# Mutating a nanobody against a YmgB/AriR family protein

The target was a biofilm development regulator of the YmgB/AriR family, from Erwiniaceae.

Target sequence: MPQTRVGPALQNYLDSPDEQYATEAAIIGSIVRKLVATTGHVNNRAIILALVNELESKNNPIHQDVLRNCLQIVVGHTPDENN

Starting nanobody, numbered sequentially along its chain: QVQLVESGGGLVQAGGSLRLSCAASGSTSNILAMGWYRQAPGKQRELVATIVIGGITLYADSVKGRFTISRDNAKNTVYLQMNSLKPEDTAVYYCRHILDSPDDARSYWGQGTQVTVSS

The predicted pose of the binder on its target:
Amino acid sequence: MPQTRVGPALQNYLDSPDEQYATEAAIIGSIVRKLVATTGHVNNRAIILALVNELESKNNPIHQDVLRNCLQIVVGHTPDENN
Amino acid sequence: QVQLVESGGGLVQAGGSLRLSCAASGSTSNILAMGWYRQAPGKQRELVATIVIGGITLYADSVKGRFTISRDNAKNTVYLQMNSLKPEDTAVYYCRHILDSPDDARSYWGQGTQVTVSS
Repeated sequence: MPQTRVGPALQNYLDSPDEQYATEAAIIGSIVRKLVATTGHVNNRAIILALVNELESKNNPIHQDVLRNCLQIVVGHTPDENN
Repeated sequence: QVQLVESGGGLVQAGGSLRLSCAASGSTSNILAMGWYRQAPGKQRELVATIVIGGITLYADSVKGRFTISRDNAKNTVYLQMNSLKPEDTAVYYCRHILDSPDDARSYWGQGTQVTVSS
């Protein structure tokens, strides 16, 4: 199974994001690429934790509202246990 | 496994308030997020509010300033205080938890509680 891809729900969103959230989709994509580059794999858990770290970072140049939107997108596209 | 039980729904007049609760039971290891989604008839389920690990809160634009999410970590319980309710808030409200699992994070859903706001 390819470890360089997010799950299908999040990937489908990132492939065709709402125009209103194009910046957020780009940021999530950047986090995905960083995780793959540093650890060799990515999943929704890792992206959620990375976004939490970004939100807790002192002097982060990314606006907190944008990071909160990113987190909302990833949390919303987390798969259900019953599959 | 994990069972989520919502309570606190009901019928309320516009401008009124309700408080929803959702208790988790069973094997609850690392909880990454707890939250609420709602679904009105003929509409897609939408986010209402989520509280994420680290205390970060997320709200739908339509409820900001009116709804407040909170949690009691000792009881694995999440609450939604809903103030200034509007008829458009009428929906089935579903509790959702995101738990860490061996492969990846997974979400669990409650059975839903009806909220009806009359004008």

All structures and outcomes here were computed rather than measured, with effects on binding predicted by evaluating modelled interfaces.

## Variant 1: I56V/I98L/R106K

Though conservative, I56V/I98L/R106K was predicted to be severely damaging next to the starting design, which remained the incumbent. In CDR2, Ile56 had rested on the target's Val52 and Leu55, but the shorter valine reached only Leu55. In CDR3, Leu98 kept isoleucine's contacts with target Val75 and Thr78, while Lys106 formed a salt bridge to target Glu81 but let go of Pro79. The nanobody's own Val52 also left target Leu71, so thinner hydrophobic packing may explain the drop.

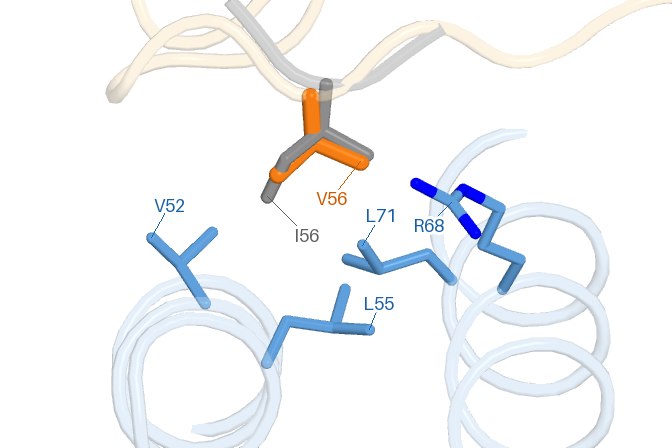
I56V near target Val52, Leu55, Arg68 and Leu71, with the old side chain gray, the new one orange and target residues blue. In every panel, a dashed line is a polar contact in that particular model; a bond that most other predictions lack is treated as absent in the text.

## Variant 2: Y59D/I98Q/R106G

Y59D/I98Q/R106G was expected to be a much weaker binder than the incumbent. It could not be placed reliably on the target, leaving only the old contacts as clues. Tyr59 in CDR2 had merely grazed target Gln72, so removing Arg106's side chain from target Pro79 and Glu81, or putting an amide beside its greasy Val75, may have mattered more.

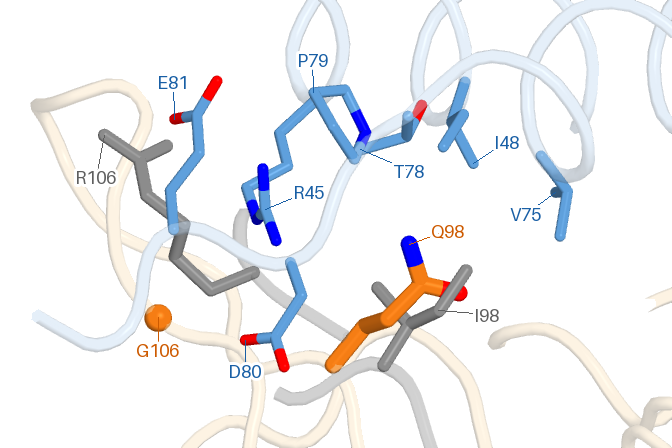
I98Q and R106G with target Val75, Thr78, Pro79 and Glu81.

## Variant 3: L32I/D100Y/Y108F

The prediction for L32I/D100Y/Y108F was damaging. Ile32 in CDR1 settled against target Arg45 and Ile48, and Phe108 in CDR3 lay on target Glu81 as tyrosine had. Tyr100, also in CDR3, still touched Arg45 but could not replace aspartate's salt bridge, a plausible cost. The nanobody's Thr57 and Asp104 also lost hydrogen bonds to the target.

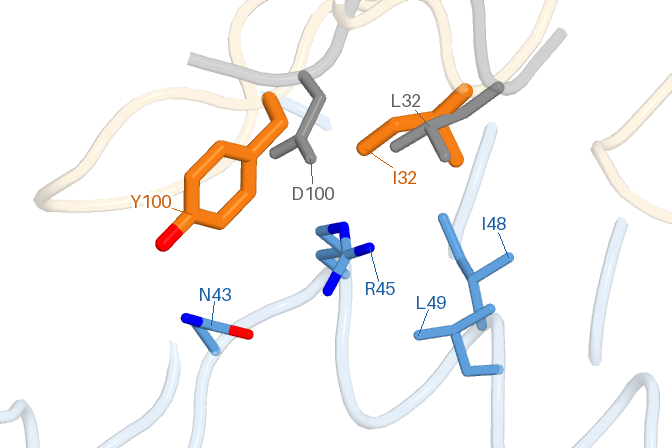
L32I and D100Y near target Arg45, Ile48 and Leu49.

## Variant 4: N30S/G54H/P102S

N30S/G54H/P102S was predicted to be advantageous and became the incumbent. Positions 30 in CDR1 and 102 in CDR3 had no lasting target contact before or after. In CDR2, where Gly54 had only brushed target Glu56, histidine hydrogen-bonded to that carboxylate and leaned on the target's Val52. This probably outweighed the loss of contacts from the nanobody's Val52 and Thr57, though histidine was not tested alone.

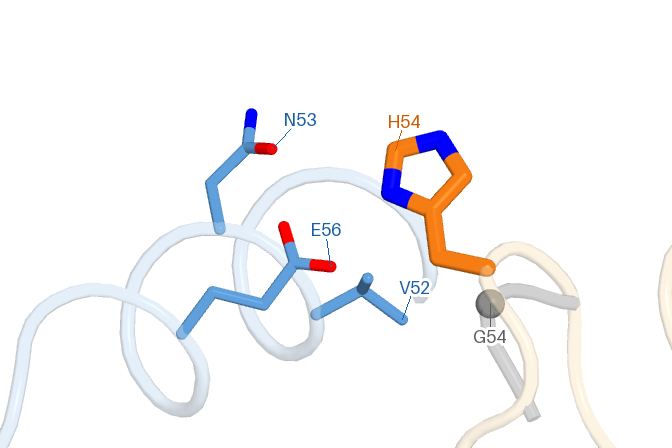
G54H beside target Val52, Asn53 and Glu56.

## Variant 5: R96I/I98A/S101R

With R96I/I98A/S101R, all in CDR3, the nanobody was expected to be a far weaker binder. No dependable complex emerged. Arg96 had hydrogen-bonded to the backbone of target Val75 and Thr78, which an isoleucine side chain cannot do, and alanine offered those same residues less surface than Ile98. Ser101 had held no stable contact.

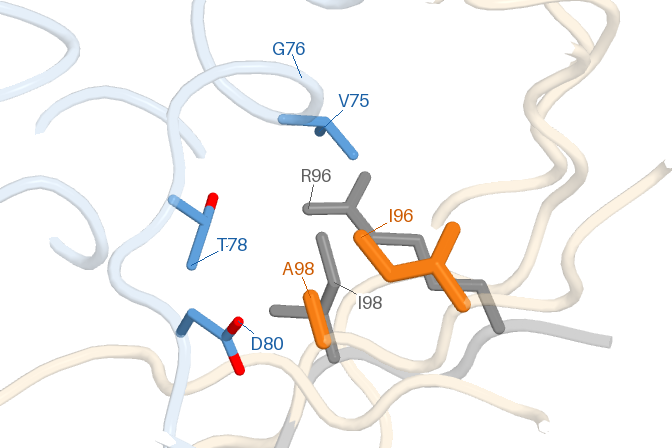
R96I and I98A near target Val75, Thr78 and Asp80.

## Variant 6: H54G/I98V/R106D

H54G/I98V/R106D was predicted to be damaging. Returning to glycine gave up histidine's hold on target Val52 and Glu56. Val98 kept target Thr78 but not Val75, which the nanobody's Ala33 now touched. Arg106 had been salt-bridged to target Glu81 in the incumbent, and aspartate put a negative charge there instead, probably causing repulsion.

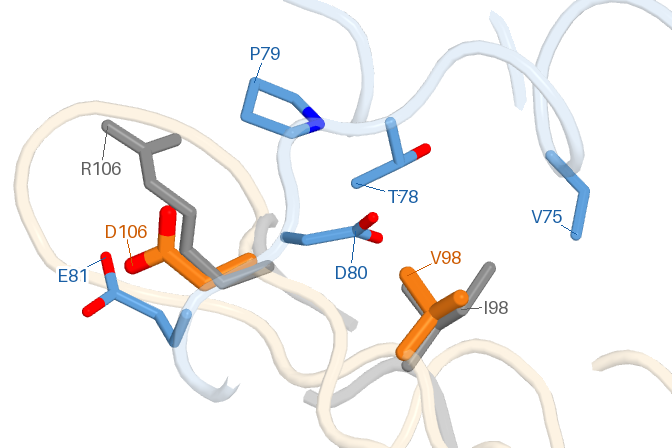
R106D and I98V with target Val75, Thr78, Pro79 and Glu81.

## Variant 7: L32Y/D104L/S107W

A much weaker binder was expected from L32Y/D104L/S107W. Its position on the target was uncertain. Leu32 had lain against target Arg45, while in CDR3 Asp104 had hydrogen-bonded to the backbone of target Asn44 and Arg45. Ser107 had paired its backbone with target Pro79 and Glu81 and bonded to Asp80, a close approach that may leave no room for tryptophan.

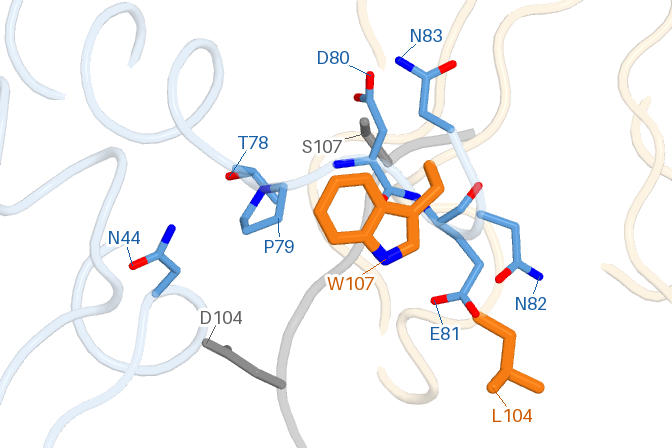
S107W and D104L laid onto the earlier design's pose, near target Asn44, Pro79, Asp80 and Glu81.

## Variant 8: I31F/T57L/D103Y

I31F/T57L/D103Y was expected to be a stronger binder, and all three mutations were carried forward. Position 31 in CDR1 still had no persistent contact, and Leu57 in CDR2 skimmed target Arg68 as threonine had. In CDR3, Tyr103 gained a backbone hydrogen bond to target Asn43, which aspartate had hardly touched. The loop may have sat better, but the contacts explain the gain only partly.

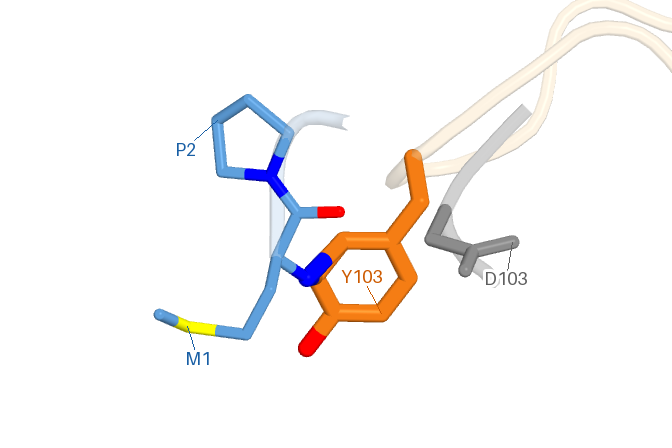
D103Y with target Met1 and Pro2.

## Variant 9: Y59F/D104E/S107V

Y59F/D104E/S107V was predicted to be tolerated, about level with the incumbent, and was not adopted. Phe59 stayed marginal to target Gln72. Glu104 lost aspartate's bonds to the target backbone, and Val107 traded serine's hydrogen bonds for packing on target Thr78 and Asp80. The nanobody's Arg106 and Tyr108 left target Glu81, while its Leu32 and Ala33 gained target Leu49 and Val75, respectively. New packing may have offset the lost polar contacts.

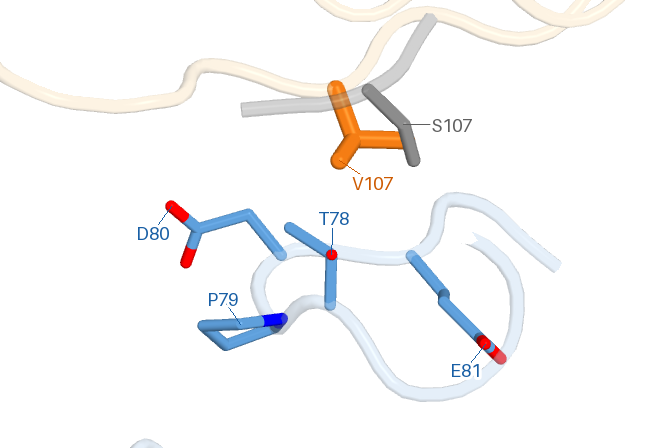
S107V beside target Thr78, Pro79, Asp80 and Glu81.

## Variant 10: V52A/I98Y/Y108V

The combination V52A/I98Y/Y108V was predicted to be highly damaging. No convincing binding mode was found. Alanine shortened a CDR2 side chain that already scarcely reached the target, and valine removed the ring that had lain on target Glu81. Tyrosine may also have been too bulky for Ile98's place against target Val75 and Thr78.

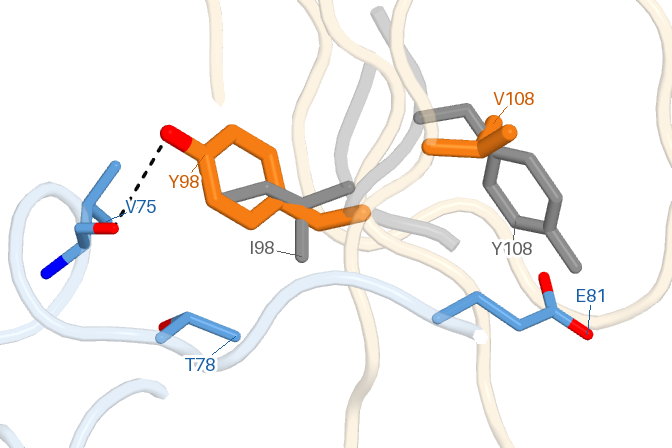
I98Y and Y108V near target Val75, Thr78 and Glu81.

## Variant 11: I98L/D100S/D104P

I98L/D100S/D104P was expected to be a far weaker binder. The nanobody docked differently, with Leu98 faintly touching target Val52 and Leu55, Ser100 near target Arg68 and Pro104 on target Gln64. Serine lacks the charge that had paired Asp100 with target Arg45, and proline restricts the backbone, so either could have unsettled CDR3.

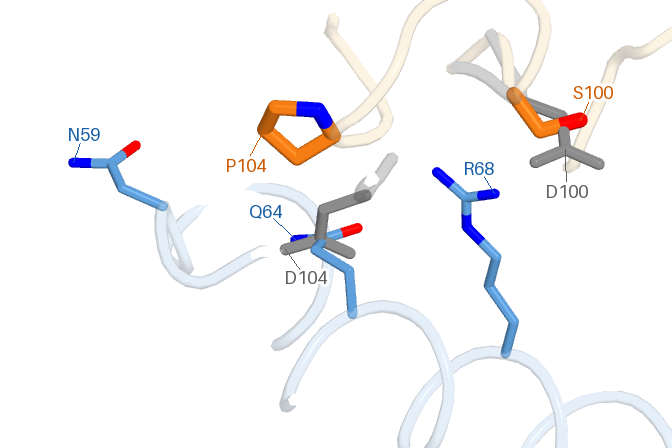
D104P and D100S near target Asn59, Gln64 and Arg68, with the old binder laid onto the new pose.

## Variant 12: V52F/I98T/D104Q

The prediction for V52F/I98T/D104Q was advantageous, making it the incumbent. Where the nanobody's Val52 had made only glancing contact, phenylalanine spread across Leu71, Gln72 and Val75 on a target helix. Framework Tyr37 gained a hydrogen bond to that Gln72, and Leu32 and Ala33 in CDR1 added packing.

Thr98 and Gln104 touched the target less than their predecessors, and Ser107 lost its bond to target Asp80. Covering hydrophobic surface with the ring is therefore the likeliest benefit, although no variant isolated it.

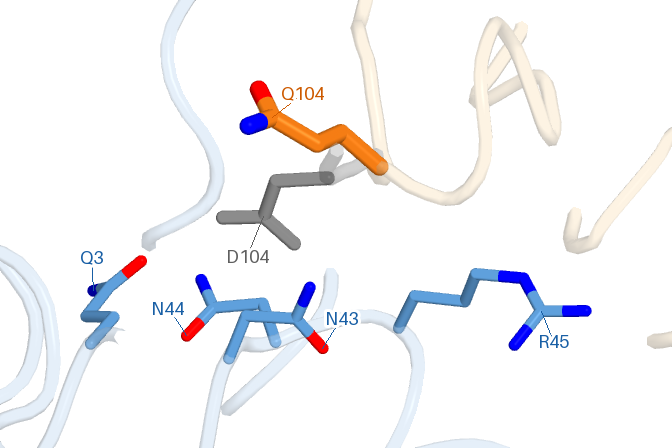
D104Q with target Gln3, Asn43, Asn44 and Arg45.

## Variant 13: T50E/F52Y/S107D

T50E/F52Y/S107D was predicted to be severely damaging. The nanobody took a different pose, in which Glu50 and Asp107 both formed salt bridges with target Arg45 and Tyr52 lay on target Ile48 and Leu49. Gone were the hydrogen bond from Thr50 in CDR2 to target Gln72, Phe52's patch and Ser107's backbone pairing. The new charge pairs apparently could not make up for them.

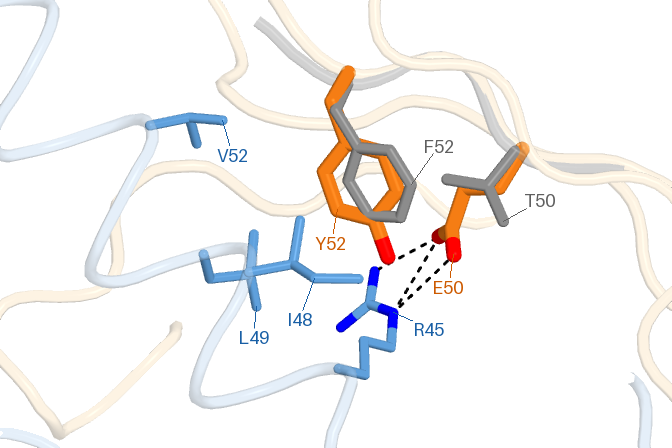
F52Y and T50E near target Arg45, Ile48 and Leu49, with the old binder laid onto the new pose.

## Variant 14: F52S/I56T/L58V

F52S/I56T/L58V was expected to be a much weaker binder. It yielded no trustworthy placement. In the incumbent, Ile56 spanned target Val52, Leu55, Arg68 and Leu71, and Leu58 rested on target Arg68 and Gln72. Shrinking both along with Phe52, while adding hydroxyl groups, probably dismantled CDR2's hydrophobic face.

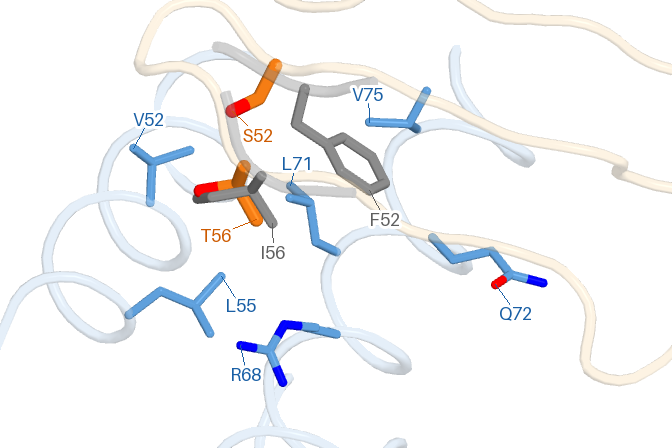
I56T and F52S with target Val52, Leu55, Leu71, Gln72 and Val75.

## Variant 15: F52V/H54G/Q104G

For F52V/H54G/Q104G, the predicted effect was highly damaging. The complex could not be modelled with confidence. Gln104 had been peripheral, so suspicion falls on the two reversions, which removed the rings facing target Leu71 and Glu56. A more flexible CDR3 may also have contributed.

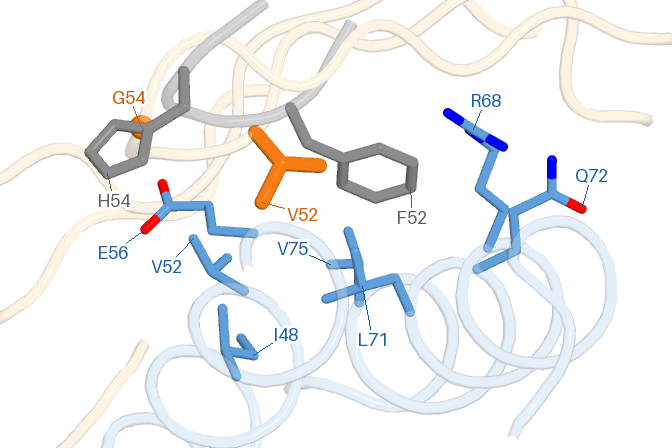
F52V and H54G near target Val52, Glu56, Leu71 and Val75.

## Variant 16: F52V/H54G/D100S

F52V/H54G/D100S was expected to be a far weaker binder than the incumbent. The nanobody's Val52 reached only Leu71 of the target patch, Gly54 hardly met target Glu56, and Ser100 made a hydrogen bond to target Arg45 in place of a salt bridge. Tyr37 and Thr50 both released target Gln72, and some new packing elsewhere did not compensate. Sharing two reversions with variant 15 strengthened the case for the CDR2 rings without separating their roles.

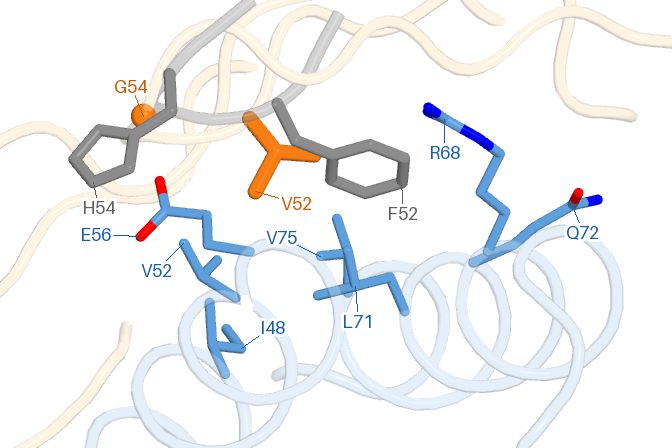
F52V and H54G with target Glu56, Leu71, Gln72 and Val75.

## Variant 17: I56L/L57H/R106S

I56L/L57H/R106S was predicted to be damaging. The nanobody shifted, and Leu56 kept only target Leu55 from isoleucine's broad footprint, suggesting that shape mattered as well as hydrophobicity. His57 remained at the fringe of target Arg68. Ser106 touched target Glu81 without arginine's salt bridge, and Tyr103 and Ala105 in CDR3 lost packing on target Arg45 and Asn44, respectively.

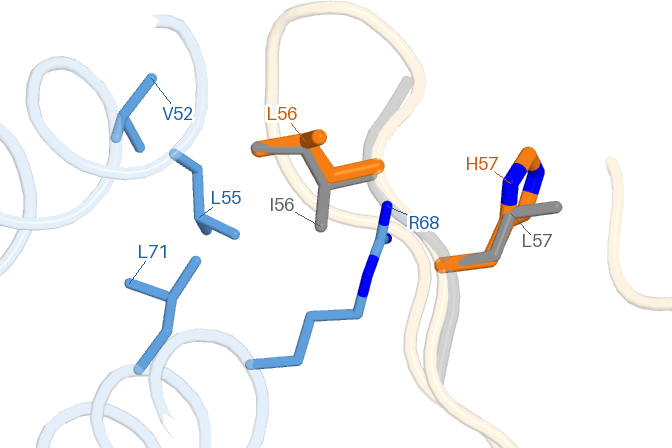
I56L and L57H beside target Val52, Leu55, Arg68 and Leu71.

## Variant 18: F52W/H54T/R96Y

A much weaker binder was expected from F52W/H54T/R96Y. No reliable pose was obtained. Tryptophan may have overfilled Phe52's site, and threonine may have fallen short of target Glu56. Tyrosine also removed the charge of Arg96, which in the incumbent paired with target Asp80 besides bonding to the target backbone.

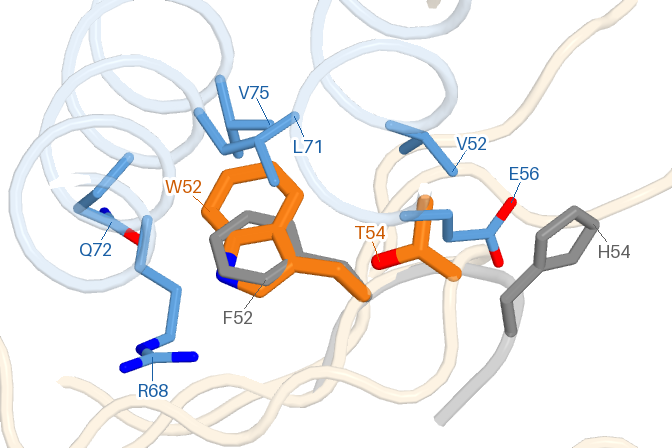
F52W and H54T laid onto the earlier design's pose, near target Glu56, Leu71, Gln72 and Val75.

## The final design

Variant 12 was the best overall, with a confidently modelled interface, and was expected to be a far stronger binder than the start. It combined N30S/G54H/P102S, I31F/T57L/D103Y and V52F/I98T/D104Q.

Final sequence: QVQLVESGGGLVQAGGSLRLSCAASGSTSSFLAMGWYRQAPGKQRELVATIFIHGILLYADSVKGRFTISRDNAKNTVYLQMNSLKPEDTAVYYCRHTLDSSYQARSYWGQGTQVTVSS

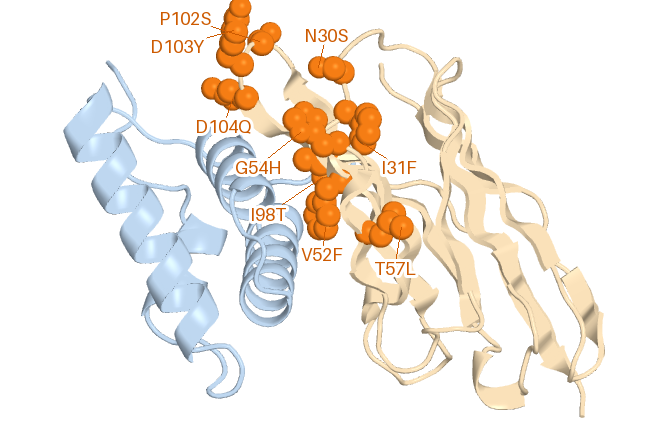
The final complex, with the target pale blue, the nanobody pale orange and side chains that differ from the start as orange spheres.

## What the target wants

On the target's helices, the predictions favored a well-fitted, largely hydrophobic CDR2. Phe52 covered target Leu71, Gln72 and Val75, with Ile56 and Leu58 packing alongside. Polar groups completed this face: His54 bonded to target Glu56, and Tyr37 and Thr50 to target Gln72.

In CDR3, they favored complementary charges, with Asp100 facing target Arg45, Arg96 facing Asp80 and Arg106 facing Glu81. Ser107 paired with the target loop's backbone, flanked by contacts from Tyr108 and framework Trp109, while Tyr103 met target Asn43 and Arg45. Position 104 was more forgiving, accepting glutamate or glutamine. Position 98 appeared in the leading designs as isoleucine or threonine.

The predictions argued against shrinking or reshaping the CDR2 contacts, swapping Phe52 for another aromatic, neutralizing those CDR3 charges, placing an acid at 106, or putting a bulky or acidic residue at 107. Because every variant carried three mutations, these preferences remain inferences from combinations.